Q: The target is a peptidyl-prolyl cis-trans isomerase: MKKVFLTTALILASSHLFANTMVDMKTSMGNIEIELFDDKAPVSAKNFENYIKSNFYSGTIFHRVIPGFMVQGGGLDANMIEKATKAPIVNEANNGLKNNRGTLAMARTSNPNSATSQFFINVADNNFLNRSNMDAGYAVFGKVTKGMEIVDKIVNAPTGNYGMHQNVPKQLIKIISVQIKSNK

The starting nanobody, numbered sequentially along its chain, is: EVQLVESGGGLVQPGGSLRLSCAASGFTFSSYRMSWVRQAPGKGLEWIGRIDKDGDTLYNPSLESLVTISRDNSKNTLYLQMNSLRAEDTATYYCARDGDEDDSMLSIMAYWGQGTTVTVSS

The predicted pose of the binder on its target:
Amino acid sequence: MKKVFLTTALILASSHLFANTMVDMKTSMGNIEIELFDDKAPVSAKNFENYIKSNFYSGTIFHRVIPGFMVQGGGLDANMIEKATKAPIVNEANNGLKNNRGTLAMARTSNPNSATSQFFINVADNNFLNRSNMDAGYAVFGKVTKGMEIVDKIVNAPTGNYGMHQNVPKQLIKIISVQIKSNK
Amino acid sequence: EVQLVESGGGLVQPGGSLRLSCAASGFTFSSYRMSWVRQAPGKGLEWIGRIDKDGDTLYNPSLESLVTISRDNSKNTLYLQMNSLRAEDTATYYCARDGDEDDSMLSIMAYWGQGTTVTVSS
């Protein structure tokens, strides 16, 4: 009678433990580790992984940073030119995740289902970005697990205008590489 | 060219009221969602609230009882009414336009004015 309960409990625990995908992002200002919410944002998380696997993010920049709000990147190269993207994805902002400090969300146009490669990292609790009766919301799909101090450095970089773009870091802040860590 | 010009800032005593204005030009004002944000000295930006093209508002919950956002599309003007002002409401106040003209640029509050300064001091 002595060991059967331990075996049963271990089986139940392992059936609920799917490790979320972990991502290492190397930036010109330091390194960031990200957890993707594969269970709550499966479309958005898979989309991000697909861009990682094609090396899309390497050489893109954080082109828009606003202190107290967010850092945005992953769509423009060092010349501020948009890279060609794949088809847009559905908006998963009704997944119950909030745009709290440290979370990653998909950038998009006013069309809720227009997100492609661009993302932002919230540096504050941005409740106005959550799904509401006034807004379809911005889909949270991950969070920073290490290197939030690097994100804080990025968001406080000096900025200026570049053509139609406002809040562009005066010194380019590059995404050098993004790598999926083993989730074994 | 998109221009947003805030006005109505100044010195006010605690408990006072102030109405800020934002004059918009260079775009079809009535077609855009507009926001108010502020930045206290040495602090990050704080979102105050927004108003859509149909007049519906959403506020920062911590400020909701103190502020009212309105718009007059015939005058291309956005307003922020602030009541019961406190020393911590001392900040530069900005209006911002959400999105770009052709909705092609991924922008949360894409265009900002230069700000108007409010000082709450006894």

A: All structures and effects discussed here are computed predictions, plausible but not confirmed by measurement.

Q: What happens with the binder changes L to N at position 58, D to S at 103 and I to G at 108?

A: Predicted affinity decreases. Originally, L58 rests on target M134, D103 hydrogen-bonds to target S110, and I108 in CDR3 nestles among target F69, F120, L129 and Y138. Glycine would leave that hydrophobic pocket empty, a plausible cost, though the mutant cannot be placed reliably.

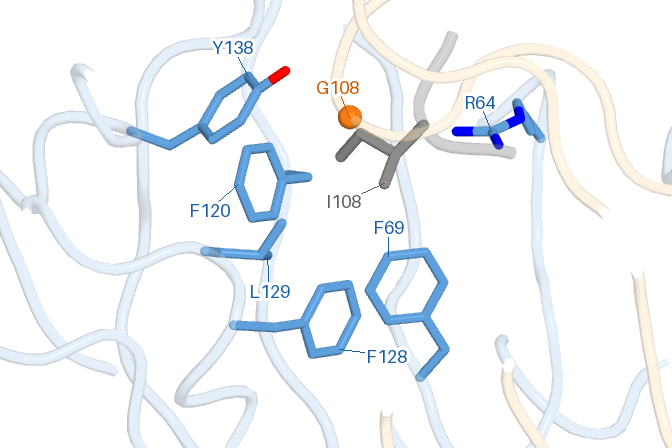
I to G at position 108, old side chain gray and new residue orange, with target F69, F120, L129 and Y138 in blue. Each close-up shows one of several predicted models, with close polar atoms joined by dashes; the discussion ignores those that don't recur across predictions.

Q: And R to Y at position 33, D to N at 103 and S to L at 104?

A: Computed binding goes down. R33 in CDR1 forms a salt bridge with target D135, which tyrosine cannot reproduce. D103 loses its charge too, while S104 only grazes the target to begin with. The new arrangement is uncertain.

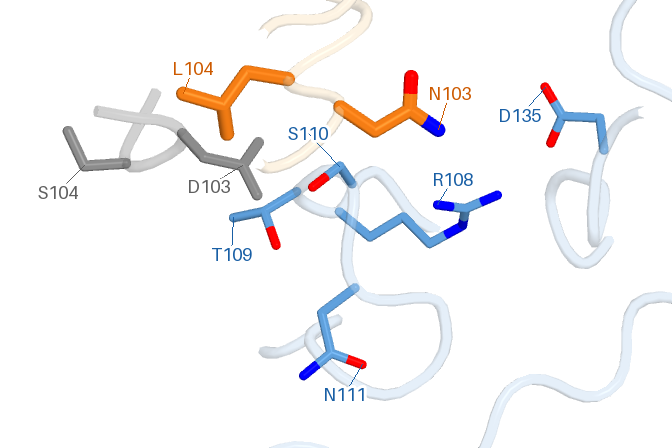
S to L at position 104 and D to N at 103, overlaid on the earlier pose near target T109 and S110.

Q: What about I to W at position 108 with M to L at 109?

A: The pair is predicted to be strongly deleterious. M109 lies against target F69 and F128, beside the pocket holding I108. Tryptophan may be too bulky, or branched leucine may fit poorly, but no dependable pose settles it.

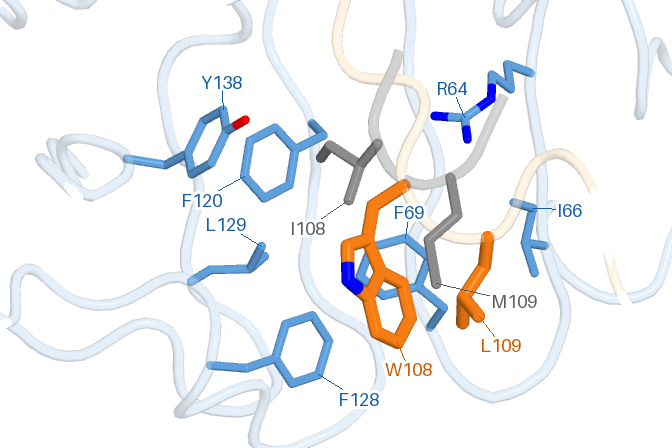
I to W at position 108 and M to L at 109, with target F69, F120 and F128.

Q: How about R to K at position 33, M to Q at 109 and A to E at 110?

A: Predicted affinity decreases sharply, and the binding geometry is unresolved. Glutamine would put a polar amide against aromatic rings, glutamate adds bulk and charge where A110 skims target R64 and Q166, and lysine may reach target D135 less well.

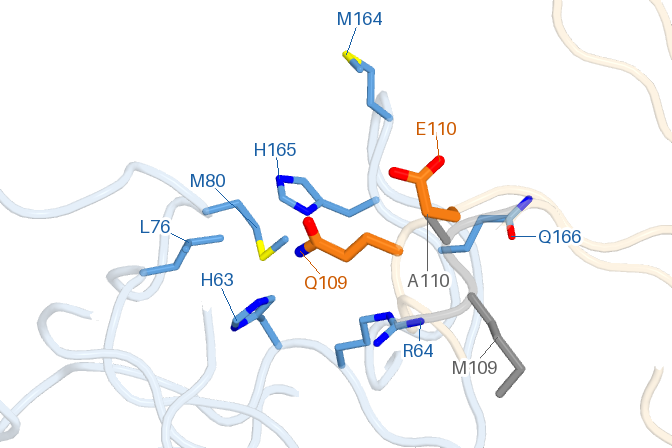
M to Q at position 109 and A to E at 110, overlaid on the earlier pose near target R64 and Q166.

Q: And I to G at position 108 with M to L at 109?

A: Computed binding goes far down, with no trustworthy placement. Both original residues hydrogen-bond through their backbones to target R64. Glycine removes the pocket-filling side chain and may also loosen that backbone.

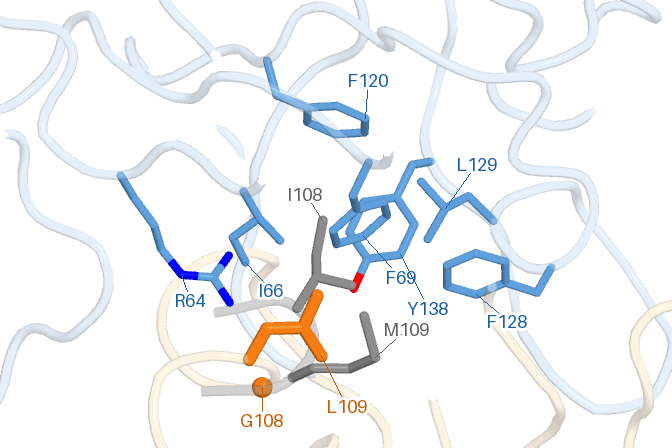
I to G at position 108 and M to L at 109, overlaid on the earlier pose near target R64 and F69.

Q: What of D to S at position 103, I to G at 108 and M to F at 109?

A: This mutant is predicted to be highly deleterious, so the start remains the best design so far. Its contacts are uncertain. Phenylalanine could suit the aromatic patch, but apparently cannot offset the accompanying losses.

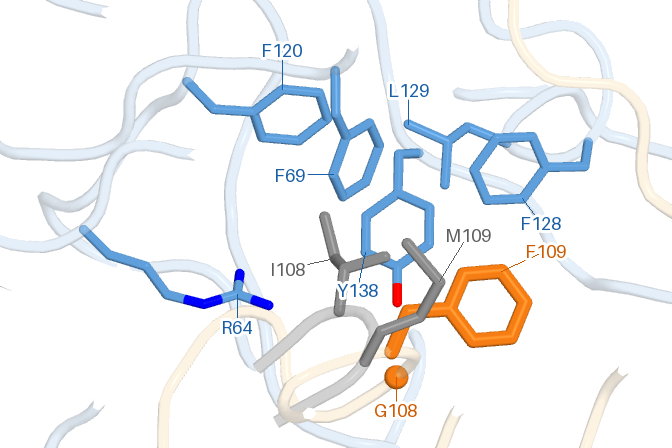
I to G at position 108 and M to F at 109, with target F69, F120 and F128.

Q: What follows from R to Y at position 33, T to Q at 57 and S to G at 107?

A: Predicted affinity decreases. G107 gains a backbone hydrogen bond with target R108, which serine only brushes, but Y33 finds no stable partner. Position 57 makes no lasting contact either way. Losing the salt bridge to target D135 may outweigh the gain.

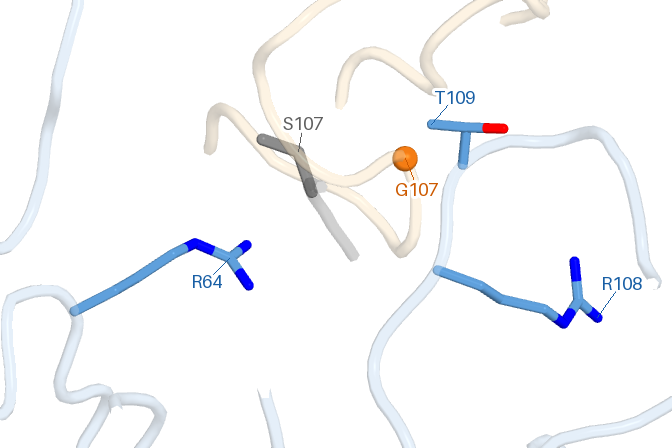
S to G at position 107, with target R64, R108 and T109.

Q: And G to D at position 99, M to Q at 105 and M to F at 109?

A: Computed binding goes up, making this the best design so far. Two previously unengaged CDR3 positions reach the target: Q105 lies against Q118, and D99 grazes S110. F109 keeps methionine's contacts, and its ring may suit target F69 and F128. Binder R50 also gains a hydrogen bond to the backbone of target M134. No single change can take the credit.

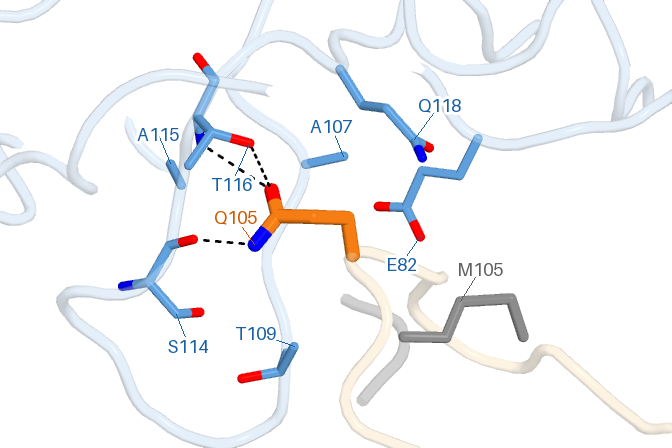
M to Q at position 105, with the old binder overlaid on the new pose near target T116 and Q118.

Q: From there, what about L to Y at position 58, E to S at 101 and S to A at 107?

A: The combination is predicted to be deleterious. Y58 in CDR2 keeps leucine's contact with target M134, and S101 brushes target S110. Binder A107 trades contact with target R64 for T109 and a backbone bond to R108. These contacts do not explain the decline.

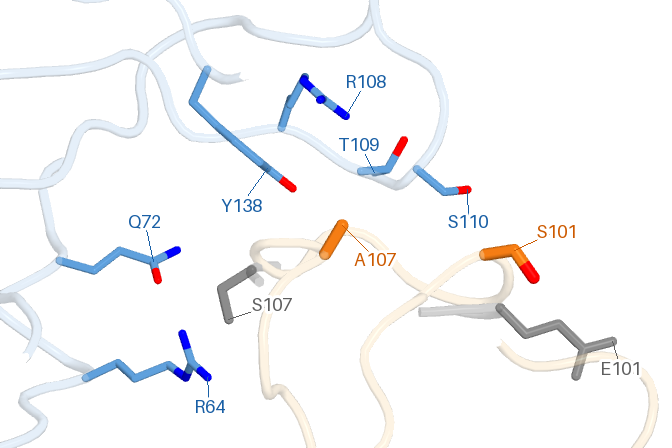
S to A at position 107 and E to S at 101, with target R64, R108, T109 and S110.

Q: And L to Y at position 58, L to Y at 106 and S to A at 107?

A: Predicted affinity increases, and all three changes carry forward. Y106 retains leucine's backbone bond to target Q72 and adds packing against target A107, R108, T109 and Q118. Positions 58 and 107 keep their target partners, M134 and R64. The previous mutant shares those two changes, which suggests the larger ring at 106 helps, although position 101 also differs.

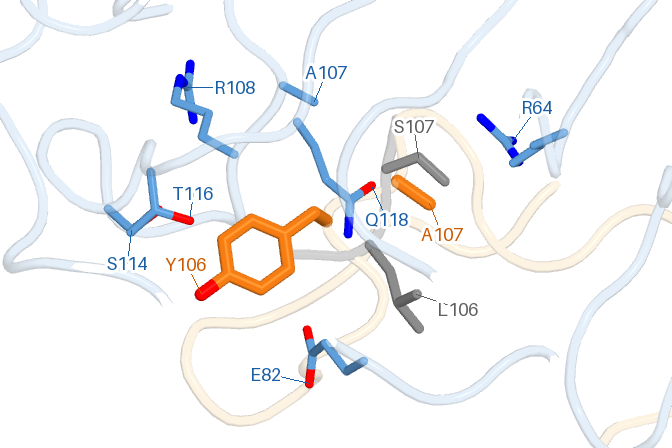
L to Y at position 106 and S to A at 107, with target R64, A107, R108 and Q118.

Q: How about D to L at position 100, D to K at 103 and S to R at 104?

A: Computed binding goes down steeply. L100 gains packing and a backbone bond with target S110, and K103 still grazes target T109. However, R104 loses serine's light contact with target E82, and binder Q105 loses a contact with target H165. Replacing two acids and adding two positive charges may unsettle the loop, especially near target R108.

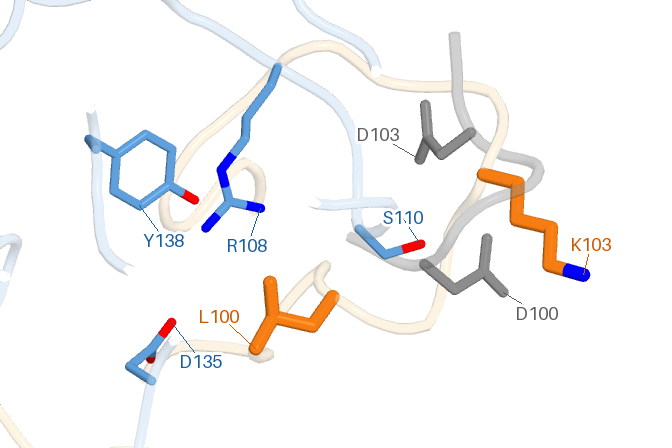
D to L at position 100 and D to K at 103, with target R108 and S110.

Q: What about R to I at position 50, Y to F at 58 and Y to H at 106?

A: These are predicted to be very deleterious together. I50 loses arginine's salt bridge to target D135 and its hydrogen bond to the M134 backbone, while F58 no longer holds against M134. H106 keeps tyrosine's partners, so the CDR2 losses seem the likelier cause.

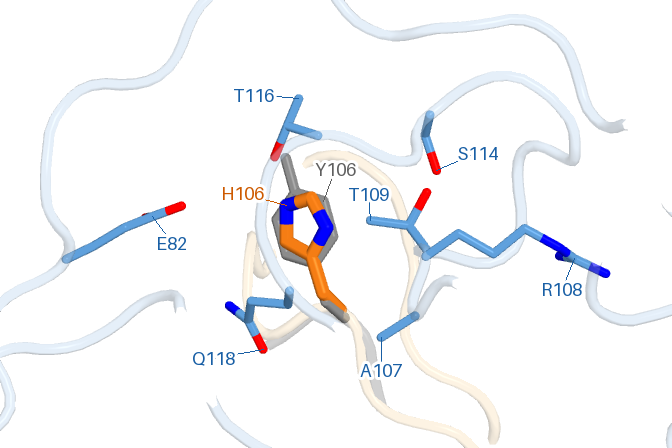
Y to H at position 106, with target A107, R108, T109 and Q118.

Q: And S to H at position 104 with F to Y at 109?

A: Predicted affinity decreases. H104 stays peripheral, skimming target E82 and T109. Y109 keeps target R64 and F128 but loses F69, perhaps because its hydroxyl fits poorly on this nonpolar surface.

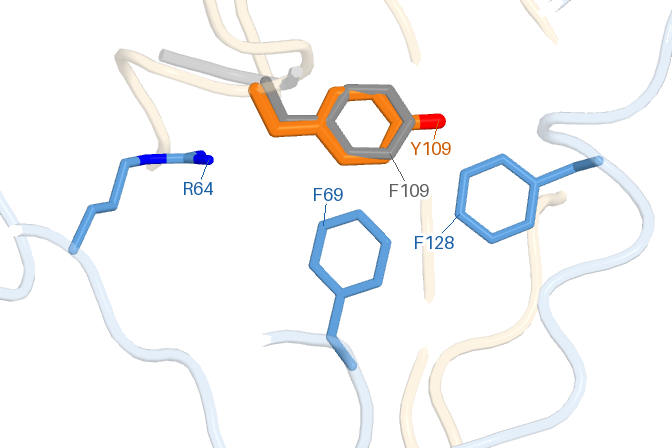
F to Y at position 109, with target R64, F69 and F128.

Q: What happens with R to Y at position 33, D to L at 103 and S to R at 104?

A: Computed binding goes down greatly, leaving no reliable pose. The old residues at 103 and 104 touch the target only lightly, but R33 pairs with target D135. Losing that bridge and making CDR3 more positive could both contribute.

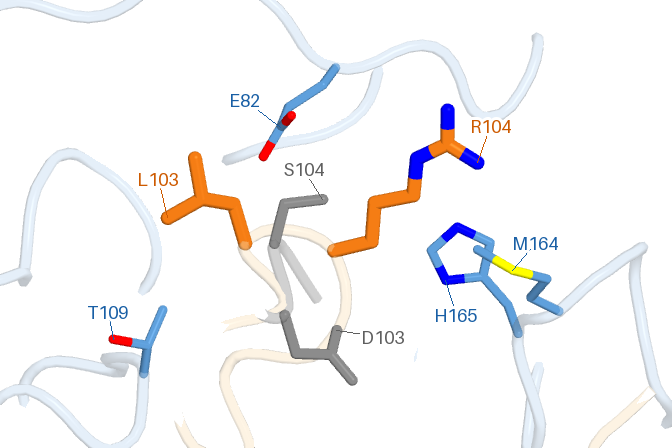
S to R at position 104 and D to L at 103, overlaid on the earlier pose near target E82 and T109.

Q: And F to I at position 29 with E to S at 101?

A: The pair is predicted to be beneficial and is kept. Position 29 in CDR1 has no persistent target contact before or after, and S101 merely brushes target S110, where E101 makes a backbone hydrogen bond. The contacts leave this gain unexplained.

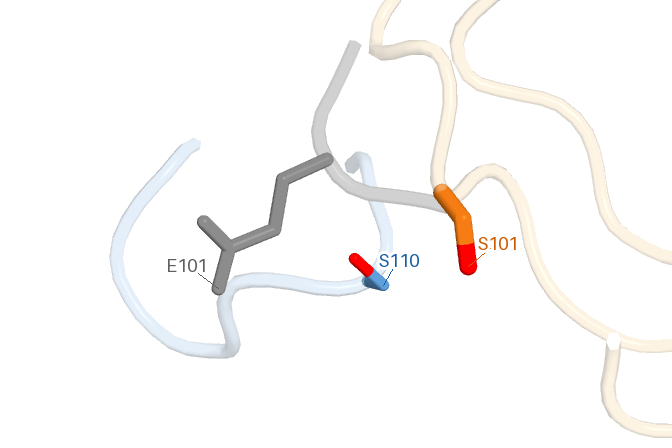
E to S at position 101, with the old binder overlaid on the new pose near target S110.

Q: Which design is best overall?

A: That latest mutant, with predicted binding far above the start: EVQLVESGGGLVQPGGSLRLSCAASGFTISSYRMSWVRQAPGKGLEWIGRIDKDGDTYYNPSLESLVTISRDNSKNTLYLQMNSLRAEDTATYYCARDDDSDDSQYAIFAYWGQGTTVTVSS

It carries I29, Y58, D99, S101, Q105, Y106, A107 and F109.

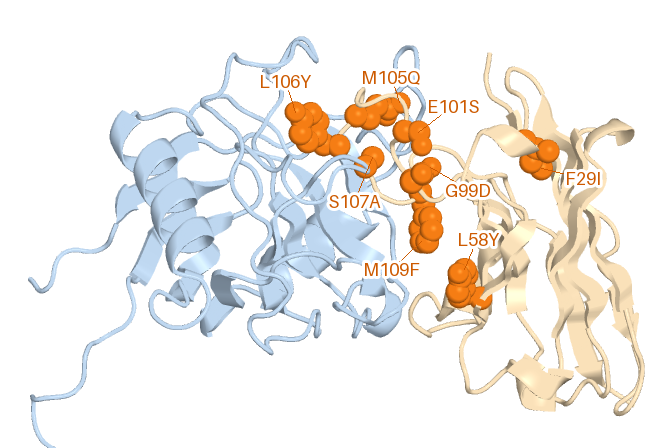
The final complex, target pale blue and binder pale orange, with side chains that differ from the start as orange spheres.

Q: What does this target want from a binder?

A: The predictions favor a hydrophobic CDR3 core: isoleucine at 108 among target F69, F120, L129 and Y138, and phenylalanine at 109 against F69 and F128, with both backbones bonded to target R64. Alongside, they favor tyrosine at 106 against target residues 107 to 109 and Q118, and glutamine at 105, which finally hydrogen-bonds to target M164 and H165.

Around this core, the model favors arginines at 33 and 50 paired with target D135, and Y58 on target M134. Framework W47 covers target F128 and M134, while W112 rests on target I66.

The predictions argue against glycine or tryptophan at 108, leucine or polar groups at 109, replacing either arginine, and adding positive charge at 103 and 104. Each comes bundled with other changes, so these individual preferences remain inferences.